# Editing a nanobody against a Lactobacillaceae ATP-cone domain-containing protein

Target sequence: MDLAKSITDAKLRVIKNDGTLIEFHPDQLRAALSEFTNNPDVIKRSEVLILTQLLSYSEIKQFDLKCIVYRTLRQLRYSKVANQYYRKKLAHEL

Starting nanobody (VHH): QVQLVESGGGLVQAGGSLRLSCAASGSISSFDSMGWYRQAPGKQREVVATSILGGITVYADSVKGRFTISRDNDKNTVDLQMNNLKPEDTADYYCRALRFDSSGNLLDYWGQGTQVTVSS

Here is the predicted structure of the unmutated complex.
């Protein structure tokens, strides 16, 4: 699977709330998912589908990246993981 | 066992339209993702459009508003309608499909590609 390499090669940038740009690394996504589940199938399936969507960006706002993560977890029916992610990562940005 | 076959490529003048089609053969359930990628000479392959989970679509910025991806789950096809074509759209276009099997293994399929040439 080359998705992680493809994302790294594209040098996707994340625009933080203060306007600073940081480089996205796929390990950051895996670490974030691992905060909410230790199920390797949930992590792997979520990671693949999130990275596939991120291939369409050269840069992305941090809020929009979090929305992609949440939406993907919901679509995969990982509701408990999605709700925990929303509460910890998204609820404060409304 | 699963083959992706692209069609619809060709030569078109700038401002014109083409419709690419990708058909998946074999005895299969739905794919988790189907999409279109392209590679111009001397460049890396890049994503053009992706259809995820039966309703989510994502487009590269360079094609937004001009290209539309659509899936037909009954026919196991994914199409790319390309409007207002530009010379920079010239590339080999590849269909890709992703599926998780019942054991959780990721199956990653690529088509052979179809050439699109946009003349000025």
């Amino acid at each position: 699977m080359d998705l992680a390499k493809s994302i790294t090669d594209a040098k996707l940038r994340v625009i933080k709330n203060d306007g600073t740009l940081i480089e996205f690394h796929p390990d950051q996504l895996r670490a974030a998912l691992s905060e909410f589940t230790n199920n390797p199938d949930v992590i792997k399936r979520s990671e693949v589908l999130i990275l596939t969507q991120l291939l369409s960006y050269s840069e992305i706002k941090q809020f929009d990246l979090k929305c992609i993560v949440y939406r993907t977890l919901r679509q995969l029916r990982y509701s408990k993981v999605a709700n925990q992610y929303y509460r910890k990562k998204l609820a404060h940005e409304l | 066992q699963v083959q992706l076959v692209e069609s619809g490529g060709g030569l078109v003048q700038a401002g014109g339209s083409l419709r690419l089609s990708c058909a998946a053969s074999g005895s299969i359930s739905s794919f988790d993702s189907m999409g279109w990628y392209r590679q111009a000479p001397g460049k890396q392959r890049e994503v053009v459009a992706t259809s995820i989970l039966g309703g989510i679509t994502v487009y590269a910025d360079s094609v937004k508003g001009r290209f539309t991806i659509s899936r037909d789950n009954d026919k196991n096809t994914v199409d790319l309608q390309m409007n207002n074509l530009k010379p920079e759209d010239t590339a080999d276009y590849y269909c890709r499909a992703l599926r998780f099997d019942s054991s959780g293994n990721l199956l990653d399929y690529w088509g052979q590609g179809t050439q699109v040439t946009v003349s000025s």

The site on this ATP-cone protein is mostly helical. In the starting binder, CDR1 residue D32 forms a salt bridge with target R45. CDR2 residues I52, I56 and V58 cover target T52, Q53, S56, Y57, R71 and Q75, while CDR3 residues F100, L106 and D108 lie against target M1, R45 and V48. Framework residues Y37 and V47 meet target L55.

All structures and outcomes here come from computation, not laboratory measurement. Numbering is sequential along each chain, without an antibody scheme. Every edit is made to the binder, starting from the current lead, the best design so far.

## Round 1: L98A

L98A in CDR3 gives a poorer predicted binder. L98 only grazes target V48 and T52, yet the alanine variant cannot be placed reliably, so the leucine may support the loop's shape.

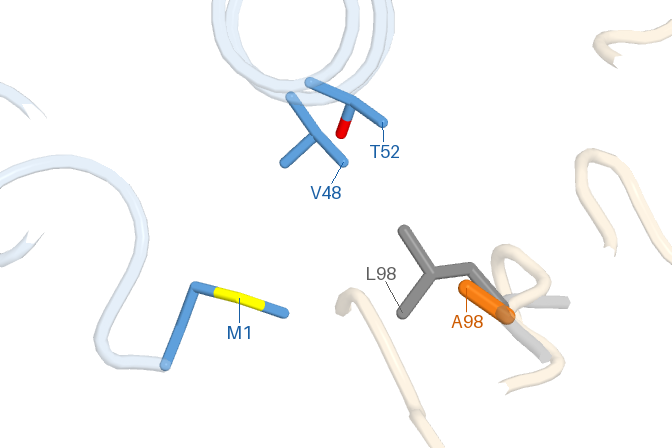
L98A laid onto the earlier pose, with the old side chain gray, the new one orange, and target M1, V48 and T52 blue. These views use one predicted model apiece and draw its polar contacts as dashes; the text counts only contacts that most of the models share.

## Round 2: T50I

With T50I in CDR2, predicted affinity decreases. T50 lightly touches target T52, and replacing its hydroxyl with a larger hydrocarbon group leaves the binding mode uncertain.

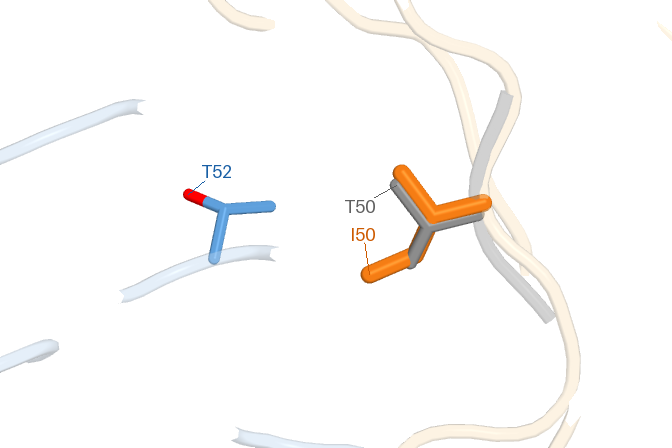
T50I beside target T52.

## Round 3: D32N, V58I and Y59D

Combining D32N in CDR1 with V58I and Y59D in CDR2 is expected to hurt. The edits remove the charge paired with target R45, enlarge a side chain against target Q53, S56 and Y57, and add an acid near target S56. No dependable pose emerges, and no single edit can be blamed.

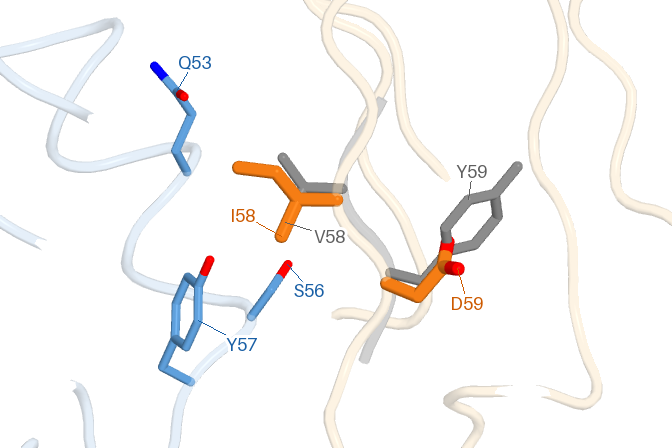
V58I and Y59D with target Q53, S56 and Y57.

## Round 4: F100Y

F100Y in CDR3 scores below the current lead. F100 rests against target R45 and V48, whereas the variant's placement is unclear. The added hydroxyl may suit this contact less well than a nonpolar ring edge.

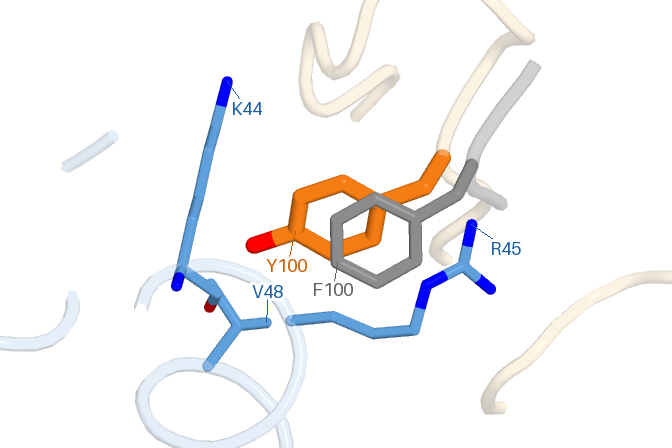
F100Y overlaid on the earlier pose, near target K44, R45 and V48.

## Round 5: I52S, Y59S and N105E

Predicted affinity decreases when I52S and Y59S in CDR2 accompany N105E in CDR3. I52 sits against target T52 and Q53, while the other two residues only brush the target. Losing nonpolar bulk at position 52 is a plausible cause, but it is not isolated and the new contacts are unresolved.

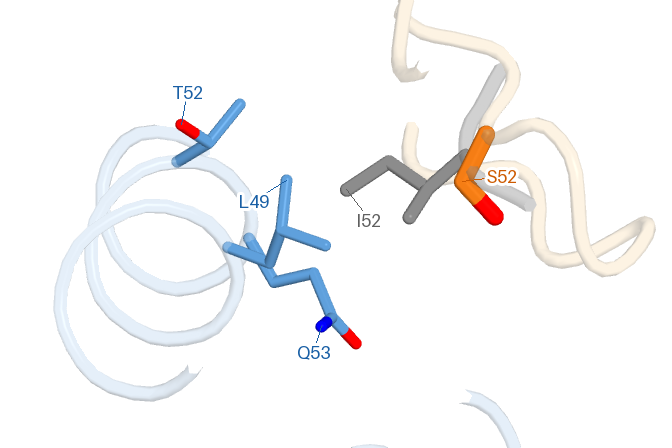
I52S superimposed on the earlier pose, with target L49, T52 and Q53.

## Round 6: S33A, G54A and V58N

Predicted affinity increases when S33A in CDR1 accompanies G54A and V58N in CDR2, and this variant becomes the current lead. G54 has no stable target contact, but A54 makes a backbone hydrogen bond to target Q75, and neighboring binder L53 gains packing against target L76. A33 stays in light contact with target L49. N58 keeps target Q53 but gives up the valine's packing against S56 and Y57, and binder V47 also loses target S56.

Alanine is less flexible than glycine and may steady CDR2, although the credit cannot be divided among the edits.

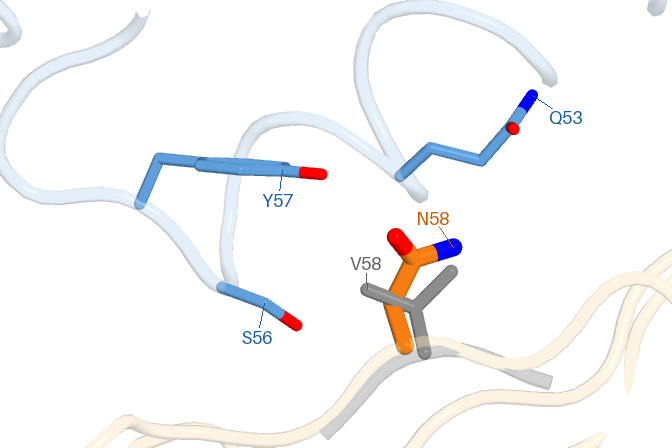
V58N with target Q53, S56 and Y57.

## Round 7: Y59W

Y59W in CDR2 makes a much poorer predicted binder. Y59 only skims target S56, and the bulkier tryptophan yields no trustworthy pose. That marginal contact does not explain so large a loss.

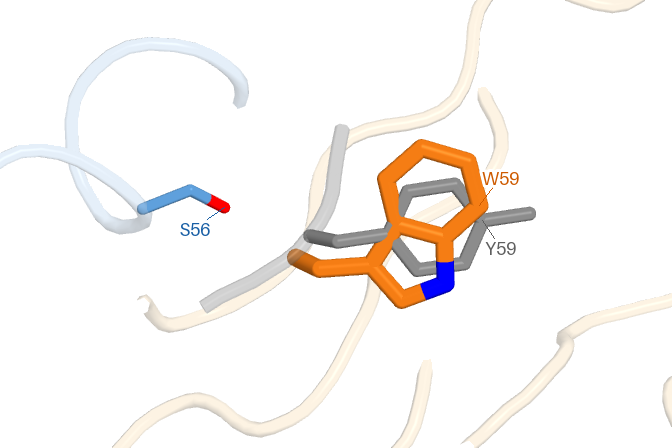
Y59W near target S56.

## Round 8: T50S

T50S in CDR2 scores far below the current lead. T50 now presses against target T52, while the serine variant has no well-defined placement. Given round 2, the position seems to need both threonine's methyl group and its compact, partly polar character.

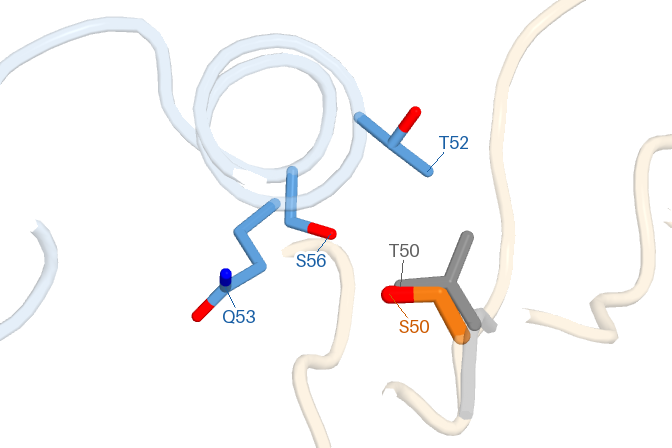
T50S with target T52, Q53 and S56.

## Round 9: F100P

F100P in CDR3 is expected to hurt. It removes the ring lying across target K44, R45 and V48, and the complex becomes uncertain. Proline also restricts the backbone, which may distort the loop.

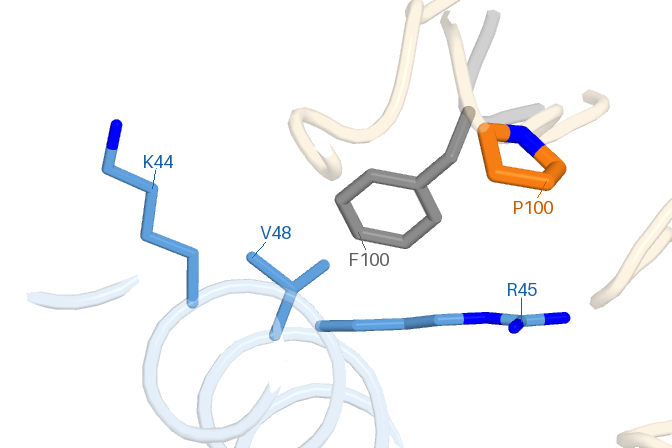
F100P facing target K44, R45 and V48.

## Round 10: L106I

With L106I in CDR3, predicted affinity decreases sharply. L106 nestles against target V48, but the variant cannot be positioned reliably. The two side chains share size and hydrophobic character, which suggests that the branching point matters.

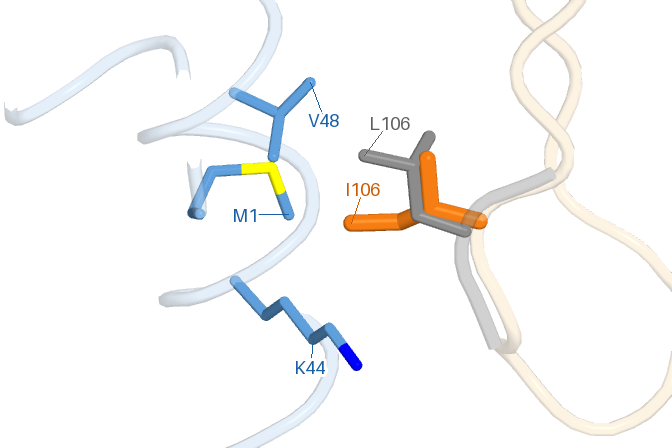
L106I among target M1, K44 and V48.

## Round 11: G104S

G104S in CDR3 makes a much better predicted binder and is carried forward. G104 offers only a backbone hydrogen bond to target K44. S104 keeps it, packs against target D41, and hydrogen-bonds to both D41 and R45. Binder D101 also gains a backbone hydrogen bond to target R45, though binder I52 loses packing against target L49.

A hydroxyl can both donate and accept hydrogen bonds, which probably suits this patch of opposite charges.

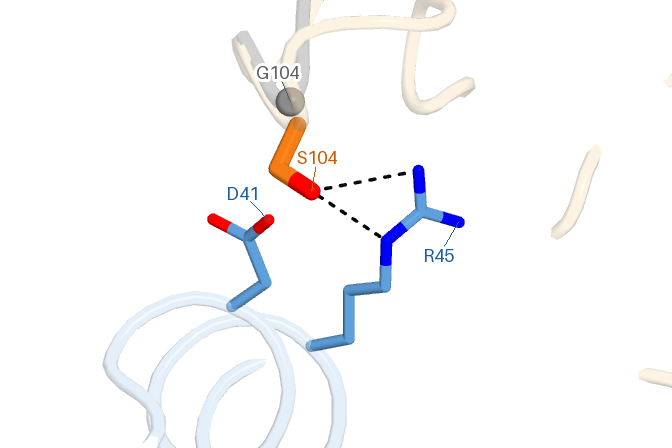
G104S with target D41 and R45.

## Round 12: D32E

D32E in CDR1 leaves predicted affinity about the same and is not kept. In the current lead, D32 merely brushes target L49. The longer glutamate packs against it and forms a salt bridge with target R45, while binder I56 gains target Q53. The cost of desolvating and ordering a flexible acid may offset these contacts.

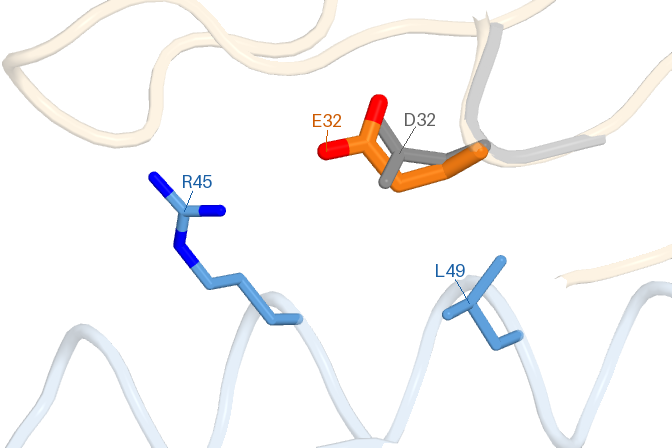
D32E beside target R45 and L49.

## Round 13: L53N

L53N in CDR2 scores about level with the current lead, which stays in place. L53 lies against target L49, Q75 and L76, whereas N53 only grazes Q75. Binder A54 loses its backbone bond to target Q75, and binder I52 regains target L49. That gain may compensate, or the lost contacts may contribute little.

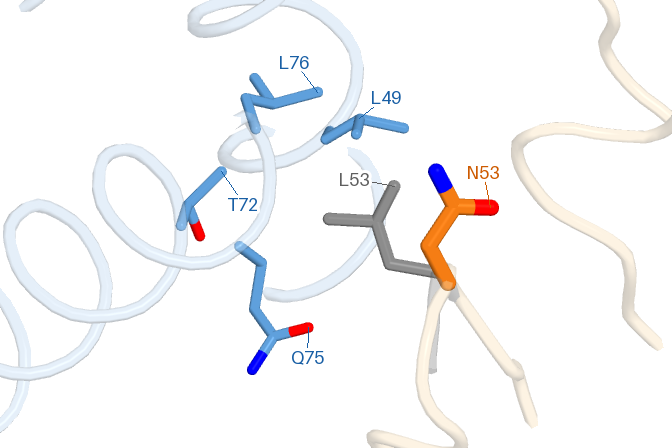
L53N with target L49, T72, Q75 and L76.

## Round 14: T50F, F100Y and N105V

Together, T50F in CDR2 and F100Y and N105V in CDR3 are expected to hurt greatly. F50 still meets target T52, but V105 loses the asparagine's faint contact with target K44. Y100 leaves target V48, lying against D41, K44 and R45 and hydrogen-bonding to D41.

The pose shifts, costing binder Y37 and S104 their packing on target L55 and D41, respectively, and binder D101 its bond to target R45. Rounds 2, 4 and 8 cast suspicion on positions 50 and 100, without isolating the cause here.

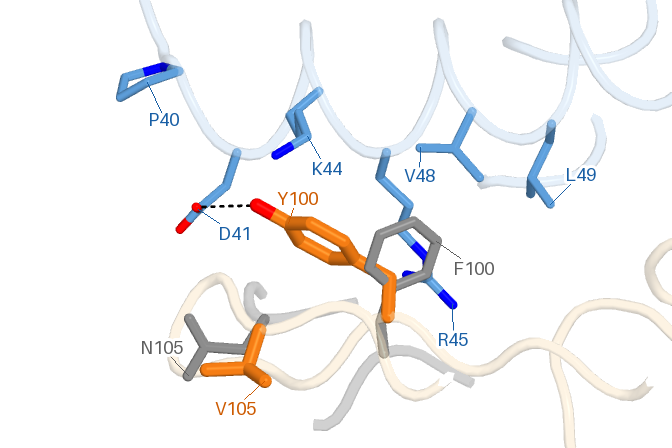
F100Y and N105V near target D41, K44, R45 and V48.

## Round 15: I52V

I52V in CDR2 scores above the current lead and replaces it. I52 packs only against target Q53, while V52 engages L49, T52 and Q53. Binder D32 and F100 also gain packing against target L49, and binder I56 against target Q53. Trimming a methyl group may let the surfaces settle closer while preserving the nonpolar character that serine lacks in round 5.

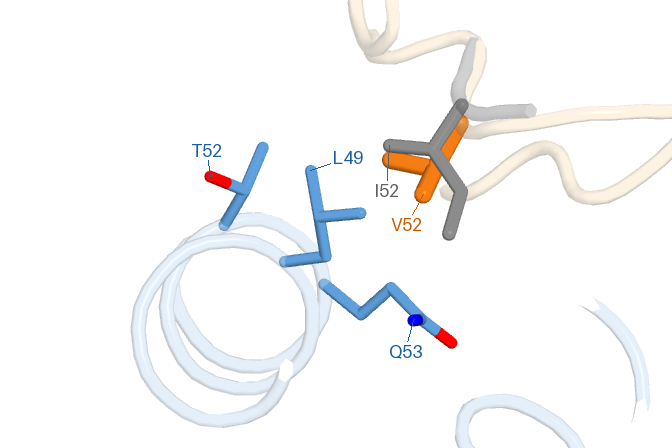
I52V with target L49, T52 and Q53.

## Round 16: I56Y

I56Y in CDR2 gives a poorer predicted binder and is dropped. Both side chains rest against target Q53, R71 and Q75, so the contacts do not explain the difference.

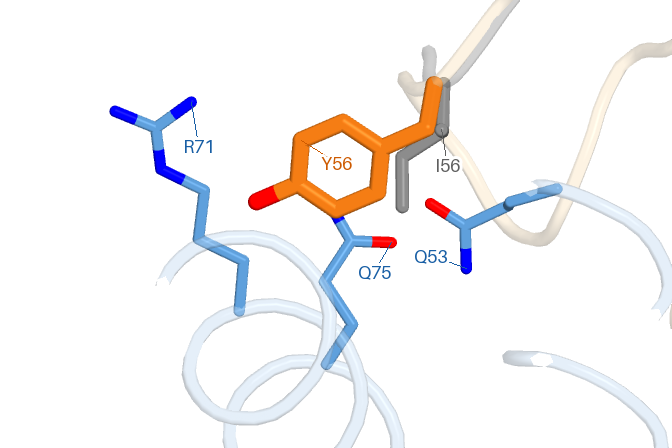
I56Y beside target Q53, R71 and Q75.

## The final design

The best design comes from round 15 and carries S33A, I52V, G54A, V58N and G104S. It is a far better predicted binder than the start, with a confidently modelled interface in which binder N58 also hydrogen-bonds to target Y57.

Final sequence: QVQLVESGGGLVQAGGSLRLSCAASGSISSFDAMGWYRQAPGKQREVVATSVLAGITNYADSVKGRFTISRDNDKNTVDLQMNNLKPEDTADYYCRALRFDSSSNLLDYWGQGTQVTVSS

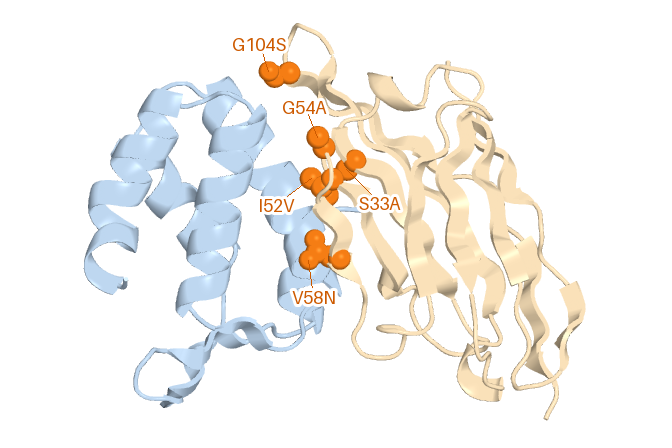
The final complex, with the target pale blue, the binder pale orange, and side chains that differ from the start as orange spheres.

## What this target wants from a binder

In CDR3, the predictions favor a small hydroxyl side chain, S104, at target D41 and R45, with nonpolar F100 and L106 over target V48. In CDR2, they favor compact, branched residues: T50 at target T52, V52 across target L49 to Q53, and I56 near target R71 and Q75. Framework Y37 and V47 provide hydrophobic cover for target L55. Binder A33, A54 and N58 are supported only as a set, while D32E and L53N make little difference.

The predictions argue against resizing binder T50, shrinking L98, replacing F100 with tyrosine or proline, rebranching L106, or introducing Y56 or W59. They favor close shape matching over simply adding contacts, since even a new salt bridge can leave predicted affinity about the same.